# Nanobody substitutions against a Streptomyces ANTAR domain-containing protein

Target, an ANTAR domain-containing protein from Streptomyces: MDTPPAQCPRETEQPADTMEALREQVGQLQQAVRAHAPVDQAIGALIAIGRMSPEEGWDVLREVSMNTNIKLRDVAHLVIEGARTGRFDNRLRGALSDRLHTFGHPSE

Starting nanobody, numbered sequentially along its chain: QVQLVESGGGLVRTGGSLRLSCAASGSISSIYDEKWYRQAPGLQREWIATILSDGSTKYASSVEGRFTGSRENEETVYLYLNNLEPEDTAVYYCEVLDLITYDFYWGQGTQVTVSS

Computed backbone of the complex, before any changes:
């Protein structure tokens, strides 16, 4: 004997409230995509330059951010620019050299 | 400017327990990852625990089975330190990664001292 399909578990929802909640959720997801992308790109650049794991690449960015007091996303952008042009920002070169030297592959 | 403040440290005897917590001085998104590190005098900072936004946890082998991270609600994460040993004496730090803004925060730490 088959049971009838269960009722939707949702209680009564007003369309305006649901639409607003969905818009907010989409906005947060879009913000997250924009914020994560440069960090992931910078990790990729560090992996290639330093022949390290993704986890080590993340640790490099974290330590550079902490040591320079530059926000993580801004550190990521500086790494991307340095990788693209072959010239790293001076604030980054000192911190990257110290960190990458630990992995036996100095950055210039 | 968000700052993290760790609390719950103190002096305990071997075998004792403490509960650490991490509080933010400002706004952090409701979706974030939390990590705990510790640093004993003269040693490098050691990762000890990760409590992900979905509630899953990971621990360093040195503390696994004794330390437990628990997300009590979306805003509160505790690190329970059980069966403490003198080697656990260190300053304990929390770090938060806001998963919406990808902003990274850390605190100044709370001292845990375990006497023989």
């Amino acid at each position: 004997m088959d049971t009838p399909p269960a009722q939707c578990p949702r209680e009564t929802e007003q369309p305006a409230d649901t639409m607003e909640a969905l818009r907010e959720q989409v906005g947060q997801l879009q913000q997250a995509v924009r914020a994560h992308a440069p960090v992931d790109q910078a990790i990729g650049a560090l992996i290639a330059i330093g022949r390290m794991s993704p986890e080590e690449g993340w640790d490099v960015l974290r330590e550079v951010s902490m040591n320079t007091n530059i926000k993580l996303r801004d550190v990521a952008h500086l790494v991307i620019e340095g990788a693209r042009t072959g010239r790293f920002d001076n604030r980054l070169r000192g911190a990257l050299s110290d960190r990458l030297h630990t992995f036996g592959h100095p950055s210039e | 400017q968000v700052q993290l403040v760790e609390s719950g440290g103190g002096l305990v005897r071997t075998g004792g327990s403490l509960r650490l917590s991490c509080a933010a001085s400002g706004s952090i998104s409701s979706i974030y990852d939390e990590k705990w590190y510790r640093q004993a005098p003269g040693l490098q900072r050691e990762w000890i625990a990760t409590i992900l936004s979905d509630g899953s946890t990971k621990y360093a082998s040195s503390v696994e089975g004794r330390f437990t991270g628990s997300r009590e609600n979306e805003e509160t994460v505790y690190l329970y330190l059980n069966n403490l040993e003198p080697e656990d004496t260190a300053v304990y730090y929390c770090e938060v990664l806001d998963l919406i803004t990808y902003d990274f925060y850390w605190g100044q730490g709370t001292q845990v001292t375990v006497s023989s």

All structures and effects on binding described here are model predictions, and none has been tested in an assay.

## CDR3 and its neighbours

The first design applies S56G/I100S to the starting nanobody, which serves as the parent. S56, in CDR2, has no consistent contact with the target, while I100, in CDR3, rests against target Q28. Predicted binding is much weaker, and no reliable bound arrangement emerges. Serine gives up a nonpolar surface and glycine loosens the backbone, so either could be responsible.

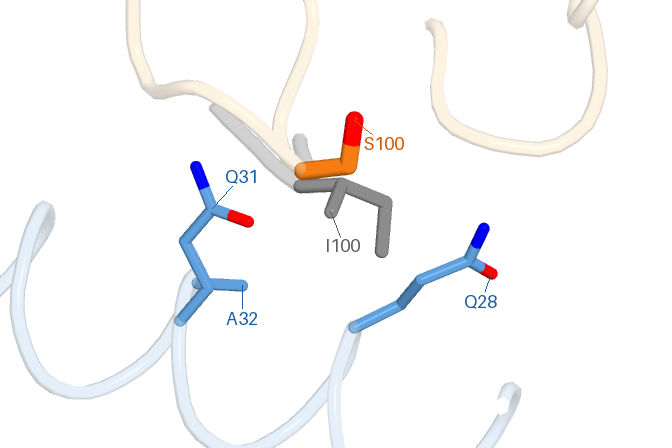
I100S near target Q28, Q31 and A32, with the old side chain gray, the new one orange and target residues blue. Only one of the repeated predictions is pictured each time, with dashes for its possible hydrogen bonds; the text counts only contacts that most of the models share.

E95P/L99I alters two CDR3 residues: E95 lies against target R62 and forms a salt bridge with it, and the backbone of L99 hydrogen-bonds to target H36. This design is a poorer predicted binder, and its placement is uncertain. Proline cannot pair with arginine and constrains the backbone, making it the likelier culprit.

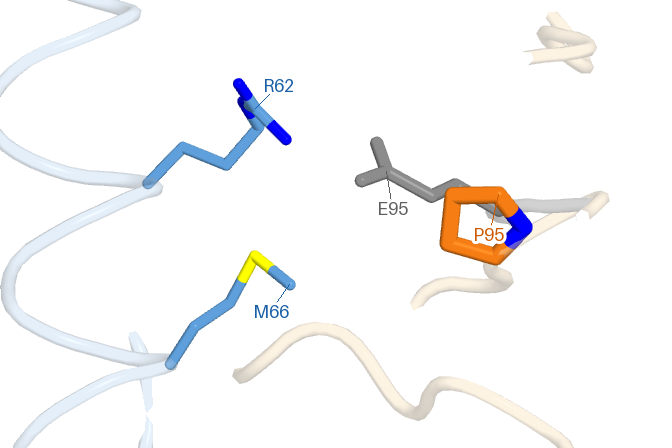
E95P near target R62 and M66, with the variant laid onto the parent's pose.

Y102R/F104L replaces two aromatic residues. Y102 covers target A35, H36 and V39, and F104 leans on target R62 and M66. The pair is predicted to diminish binding sharply, leaving no dependable complex. Arginine probably suits the largely nonpolar patch around target V39 poorly, and leucine offers less surface than phenylalanine.

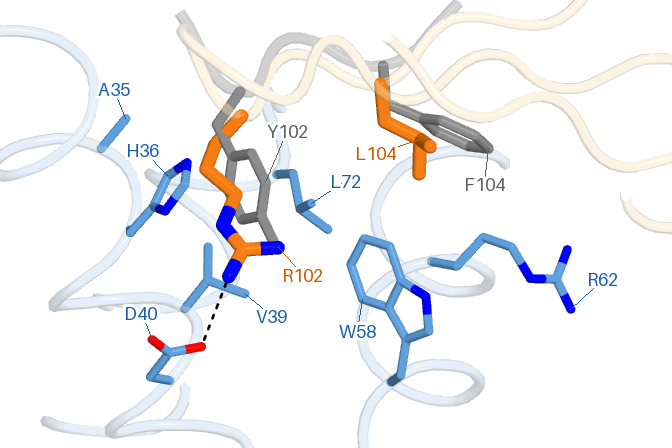
Y102R/F104L among target A35, H36, V39, D40, W58, R62 and L72.

I100V/F104Y trims the side chain beside target Q28 and adds a hydroxyl to the ring on target R62 and M66. Predicted binding is greatly reduced. The model cannot settle on a pose, so contacts do not explain why such conservative substitutions cost so much.

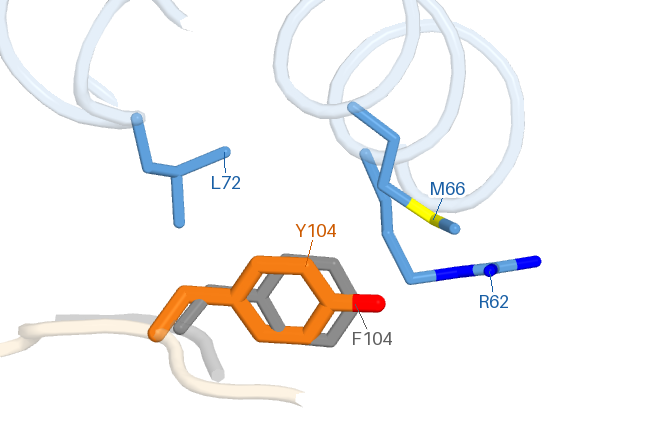
F104Y beside target R62, M66 and L72.

In I100S/F104W, the isoleucine at target Q28 becomes small and polar, while the ring at target R62 and M66 grows. This is a far poorer predicted binder, with no trustworthy docking. Tryptophan may be too bulky here, although I100S also appeared in an earlier large loss.

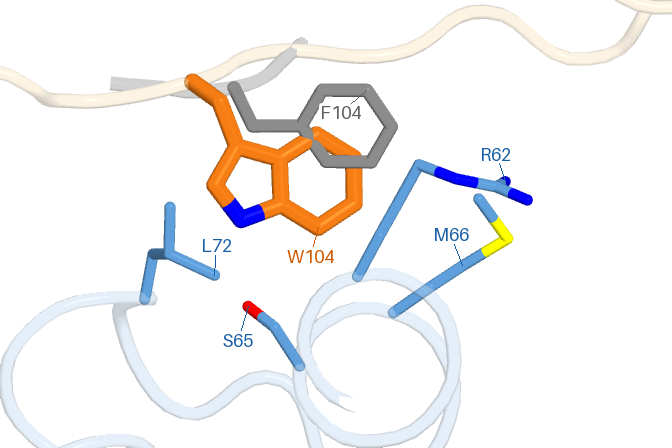
F104W beside target R62, S65, M66 and L72.

K35N/I100V changes a CDR1 lysine that only grazes target W58, along with the isoleucine on target Q28. It is expected to reduce affinity, and the bound position is unresolved. Both side chains get shorter and may lose reach, but their effects cannot be separated.

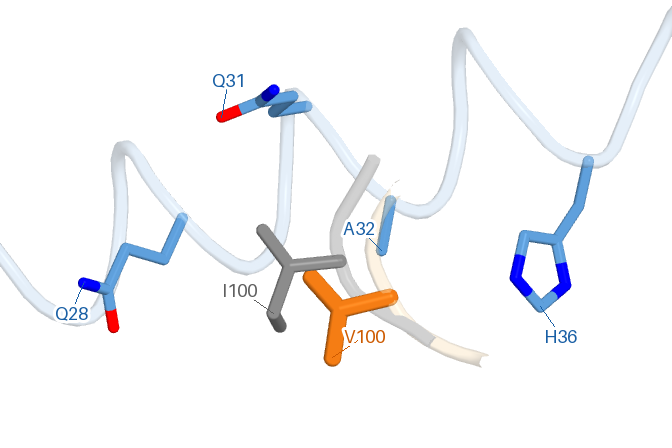
I100V near target Q28, Q31, A32 and H36.

I100R/F104E puts charges in place of the nonpolar residues touching target Q28 and target R62 and M66. Predicted binding is far weaker. Glutamate could in principle pair with target R62, but no convincing complex supports this. Lost packing and the cost of stripping water from charged groups are plausible causes.

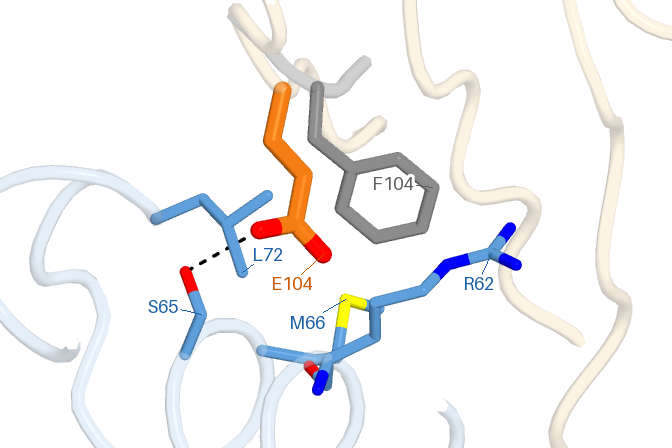
F104E beside target R62, S65, M66 and L72.

## Charged and aromatic contacts

K35Y/D103E changes two peripheral residues: K35 brushes target W58, and D103, in CDR3, brushes target K71. Predicted binding is reduced. Y35 now lies on target R62, E103 forms a salt bridge with target R73, and binder Y37 reaches target M66. However, binder E95 loses its packing and salt bridge with target R62, and binder F104 leaves target M66. The new contacts apparently fail to repay those losses.

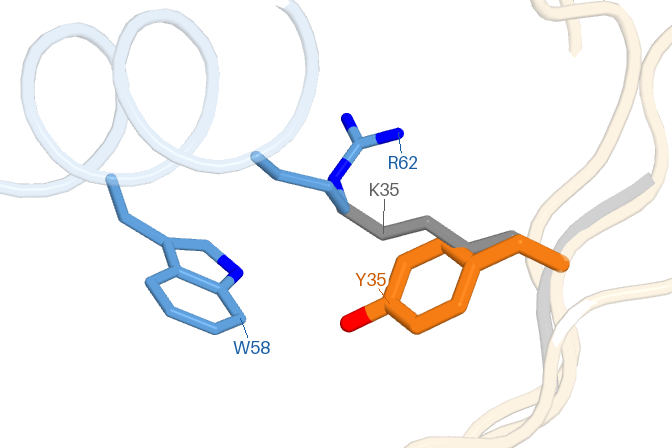
K35Y near target W58 and R62, with the parent laid onto the new pose.

Y102F/F104Y removes the hydroxyl from the ring on target A35, H36 and V39 and adds one to the ring on target R62 and M66. The swap is predicted to diminish binding severely, and no pose is well supported. Both designs with F104Y have now suffered large losses, which casts suspicion on it without clearing Y102F.

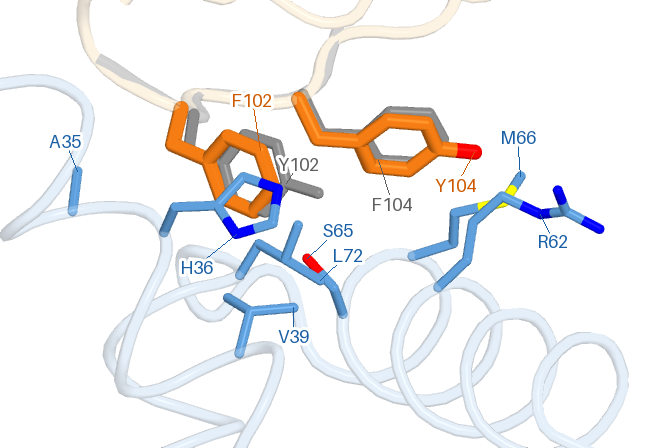
Y102F/F104Y among target A35, H36, V39, R62, S65, M66 and L72.

T101S/Y102N shrinks adjacent CDR3 residues. T101 lightly touches target Q31, A35 and R73, and Y102 sits on target A35, H36 and V39. The result is a much poorer predicted binder that the model cannot place reliably. Asparagine probably cannot cover the patch as the ring does.

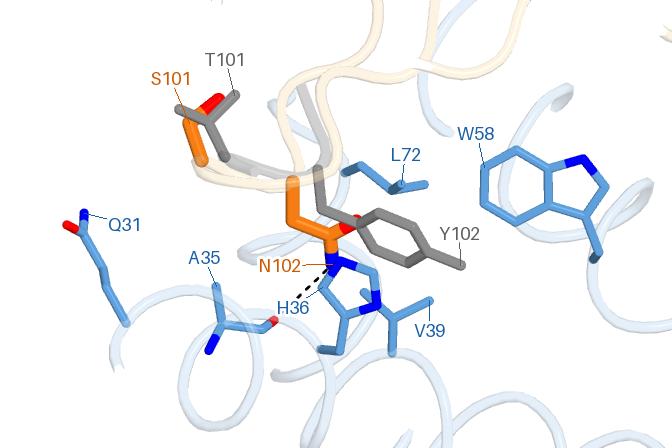
T101S/Y102N among target Q31, A35, H36, V39, W58 and L72.

## The CDR3 tip at target Q28 and H36

L99I/I100V reshapes the residue whose backbone bonds to target H36 and the one resting on target Q28. Predicted binding is weaker. Both contacts survive, and binder F104 even gains contact with target W58, so the contacts offer no clear explanation.

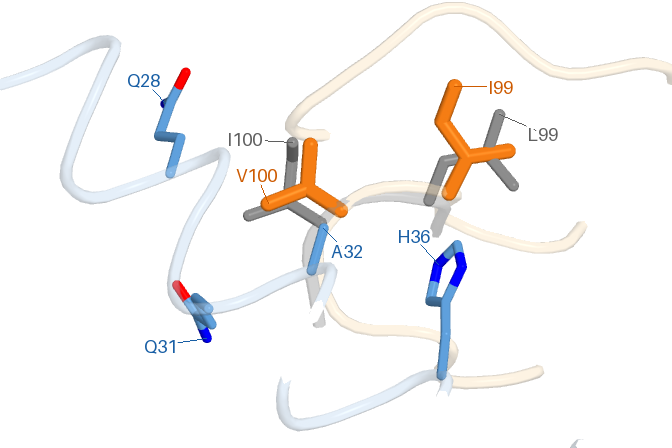
L99I/I100V near target Q28, Q31, A32 and H36.

I31F/L99I pairs a substitution at I31, a CDR1 residue with no lasting target contact, with the same change at the residue bonded to target H36. Predicted binding is stronger, and this design becomes the parent. F31 just reaches target Q28, and I99 keeps the backbone hydrogen bond. The larger ring may add a little contact or steady the loops. Since L99I has accompanied both gains and losses, its partner seems to matter, though neither substitution is tested alone.

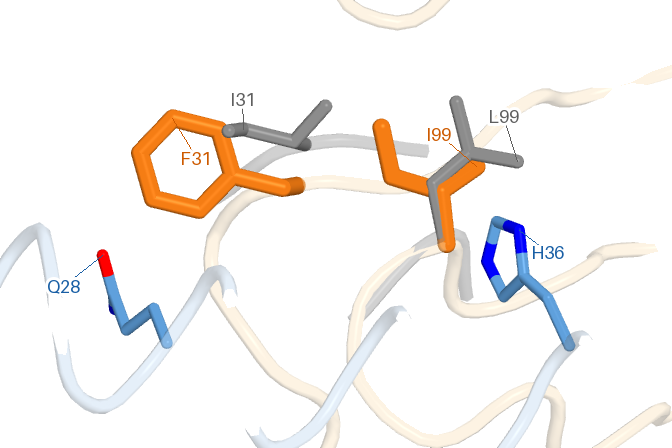
I31F/L99I near target Q28 and H36.

## Around target S65, K71 and L72

L52E/F104N changes L52, a CDR2 residue that makes no regular target contact, and F104, which in this parent lies against target R62, M66 and L72. The pair is expected to enhance affinity, and both substitutions are carried forward in the new parent.

E52 also stays clear of the target. N104 hydrogen-bonds to target S65 and the backbone of target L72, touches L72, and bonds through its own backbone to target K71. The nanobody shifts, forming salt bridges from binder D33 to target R62 and from binder K35 to target D59. Binder R45 escapes the like charge of target R62, although binder K35 now approaches it. Binder E95 no longer packs against target R62, nor binder I100 against target Q31.

A compact, neutral amide seems to meet polar partners here that leucine, glutamate and the rings do not. E52 may still contribute indirectly.

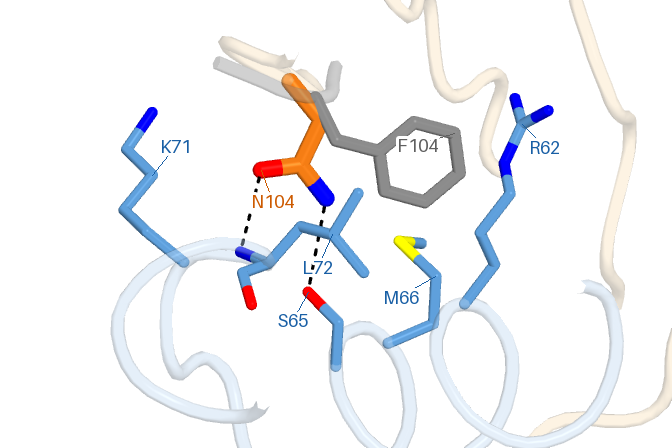
F104N among target R62, S65, M66, K71 and L72.

Y102R/D103E acts on a tyrosine that now covers target H36, V39 and W58 and an aspartate salt-bridged to target R73. Predicted binding is greatly reduced, with no credible pose. Because glutamate keeps the negative charge, losing the ring is the likelier cause, in line with the earlier designs that changed Y102.

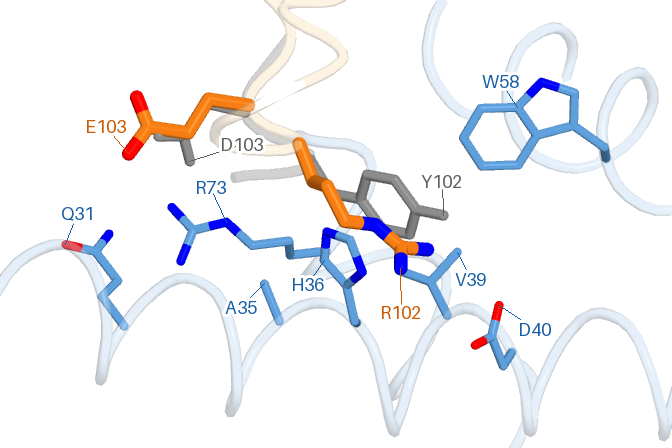
Y102R/D103E among target Q31, A35, H36, V39, D40, W58 and R73, with the variant laid onto the parent's pose.

I100V/N104M changes I100, whose backbone now bonds to target H36, and N104, with its hydrogen bonds to target S65, K71 and L72. This design is a far poorer predicted binder. V100 keeps the backbone bond, M104 nestles against target R62, S65 and L72, and binder Y102 reaches target L72. But the hydrogen bonds at position 104 disappear, as do those from binder framework residues R45 to target N67 and N69, and W106 to target N69. Nonpolar contact seems a poor replacement for this network, though V100 may share the blame.

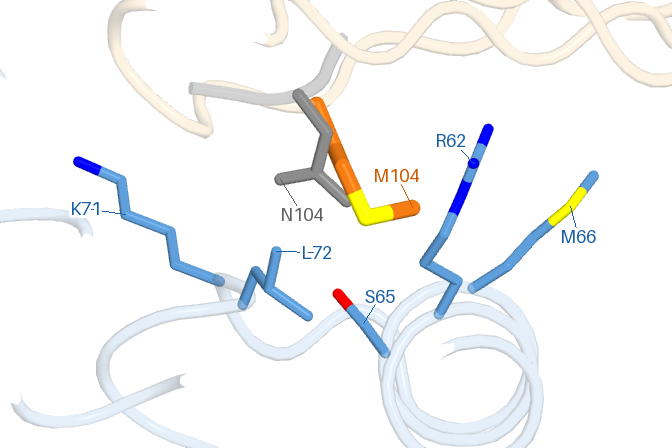
N104M among target R62, S65, M66, K71 and L72.

I100N/Y105F again alters the residue bonded to target H36, together with a CDR3 tyrosine that skims target K71. Predicted binding is essentially unchanged, and the parent is kept. N100 loses the backbone bond and only brushes target A32, A35 and H36, while F105 still skims target K71. Binder D103 gains a salt bridge to target K71, which may offset the loss.

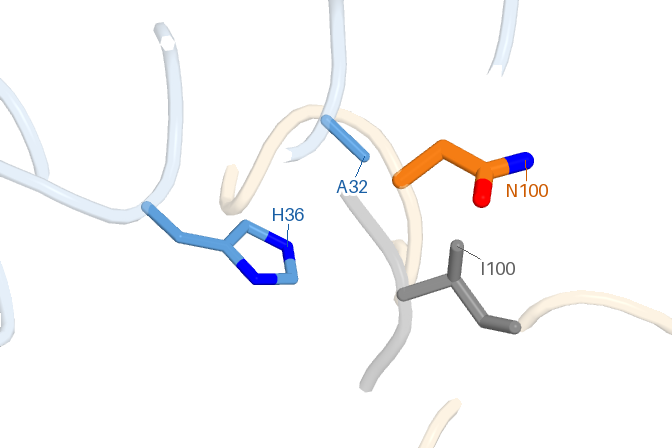
I100N near target A32 and H36.

## The face around target E55, D59 and R62

K58Y/N104Y replaces a CDR2 lysine salt-bridged to target E55 and the asparagine bonded to target S65, K71 and L72. Predicted binding is much weaker. Y58 makes no stable contact, while Y104 lies on target W58, R62, M66 and L72 and hydrogen-bonds to R62. The pose moves, and binder Y37 also engages target R62. Binder D33 and K35 lose their salt bridges, and binder R45 is again near the like charge of target R62. The ring may push the nanobody out of its favorable charge pairing, compounding the loss of K58.

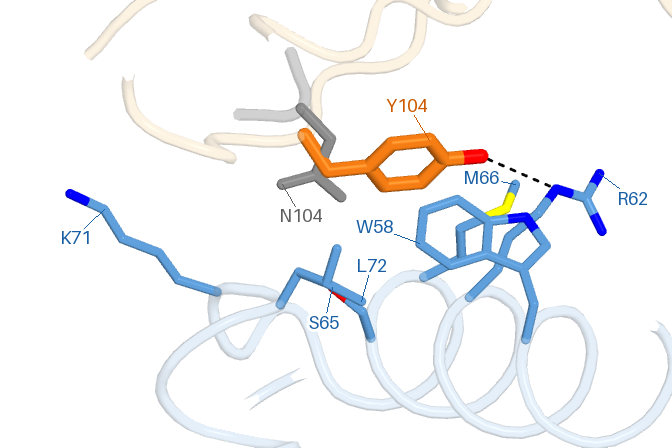
N104Y among target W58, R62, S65, M66, K71 and L72.

K35Y/D103E returns in a different setting. K35 now pairs with target D59 and lies against the like-charged target R62, and D103 pairs with target R73. Predicted binding is about the same, so the parent stays. Y35 rests on target R62, E103 bridges target K71 and R73, binder Y37 bonds to target R62, and binder Y93 touches target M66. In exchange, the salt bridges of binder K35 and D33 go, along with the bonds from binder R45 to target N67 and N69. These changes appear to cancel. The pair was costly in the starting nanobody, which suggests that its effect depends on the pose.

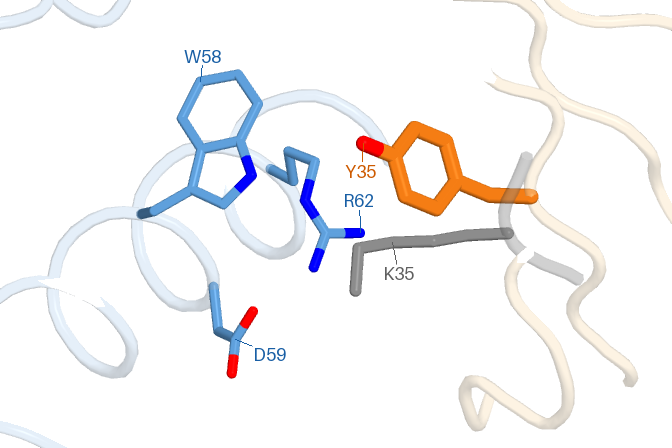
K35Y near target W58, D59 and R62.

## The interface as a whole

The best design carries I31F/L52E/L99I/F104N. It is a far better predicted binder than the start, with moderate confidence in its modelled interface.

Its sequence is: QVQLVESGGGLVRTGGSLRLSCAASGSISSFYDEKWYRQAPGLQREWIATIESDGSTKYASSVEGRFTGSRENEETVYLYLNNLEPEDTAVYYCEVLDIITYDNYWGQGTQVTVSS

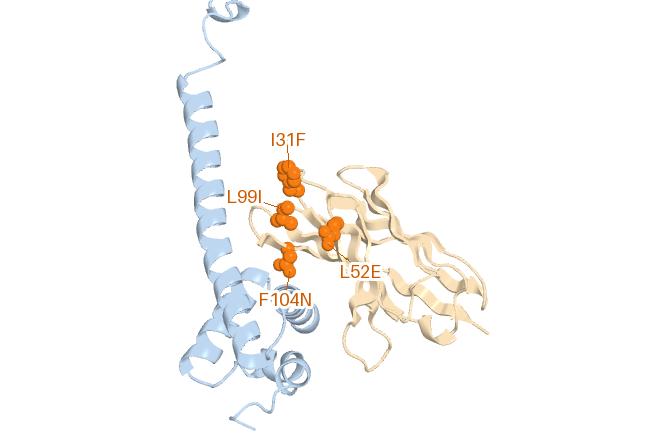
The final complex, with the target pale blue, the binder pale orange and side chains that differ from the start as orange spheres.

The predictions favor a small, neutral hydrogen-bonding side chain at binder position 104, with asparagine engaging target S65 and the K71–L72 stretch. They also favor tyrosine at 102 over target H36, V39 and W58, with binder L97 against target W58 and R62. Binder positions 99 and 100 hold target H36 through their backbones. Isoleucine serves at both, and asparagine at 100 appears tolerated alongside Y105F.

Around this core, the favored pose matches charges: binder D33 and E95 with target R62, binder K35 with target D59, binder K58 with target E55, and an acidic residue at binder position 103 with target R73. Binder framework residues Y37, Q44, R45 and W106 cover the target from M66 to K71. Binder F31 and E52 belong to the favored combination, but their individual value is unknown.

The predictions argue against replacing Y102, putting proline at 95 or valine or serine at 100, and using a bulky, nonpolar or acidic residue in place of N104. Every substitution was made as part of a pair, so these preferences are inferences. Added packing appears least worthwhile when it breaks existing hydrogen bonds and salt bridges.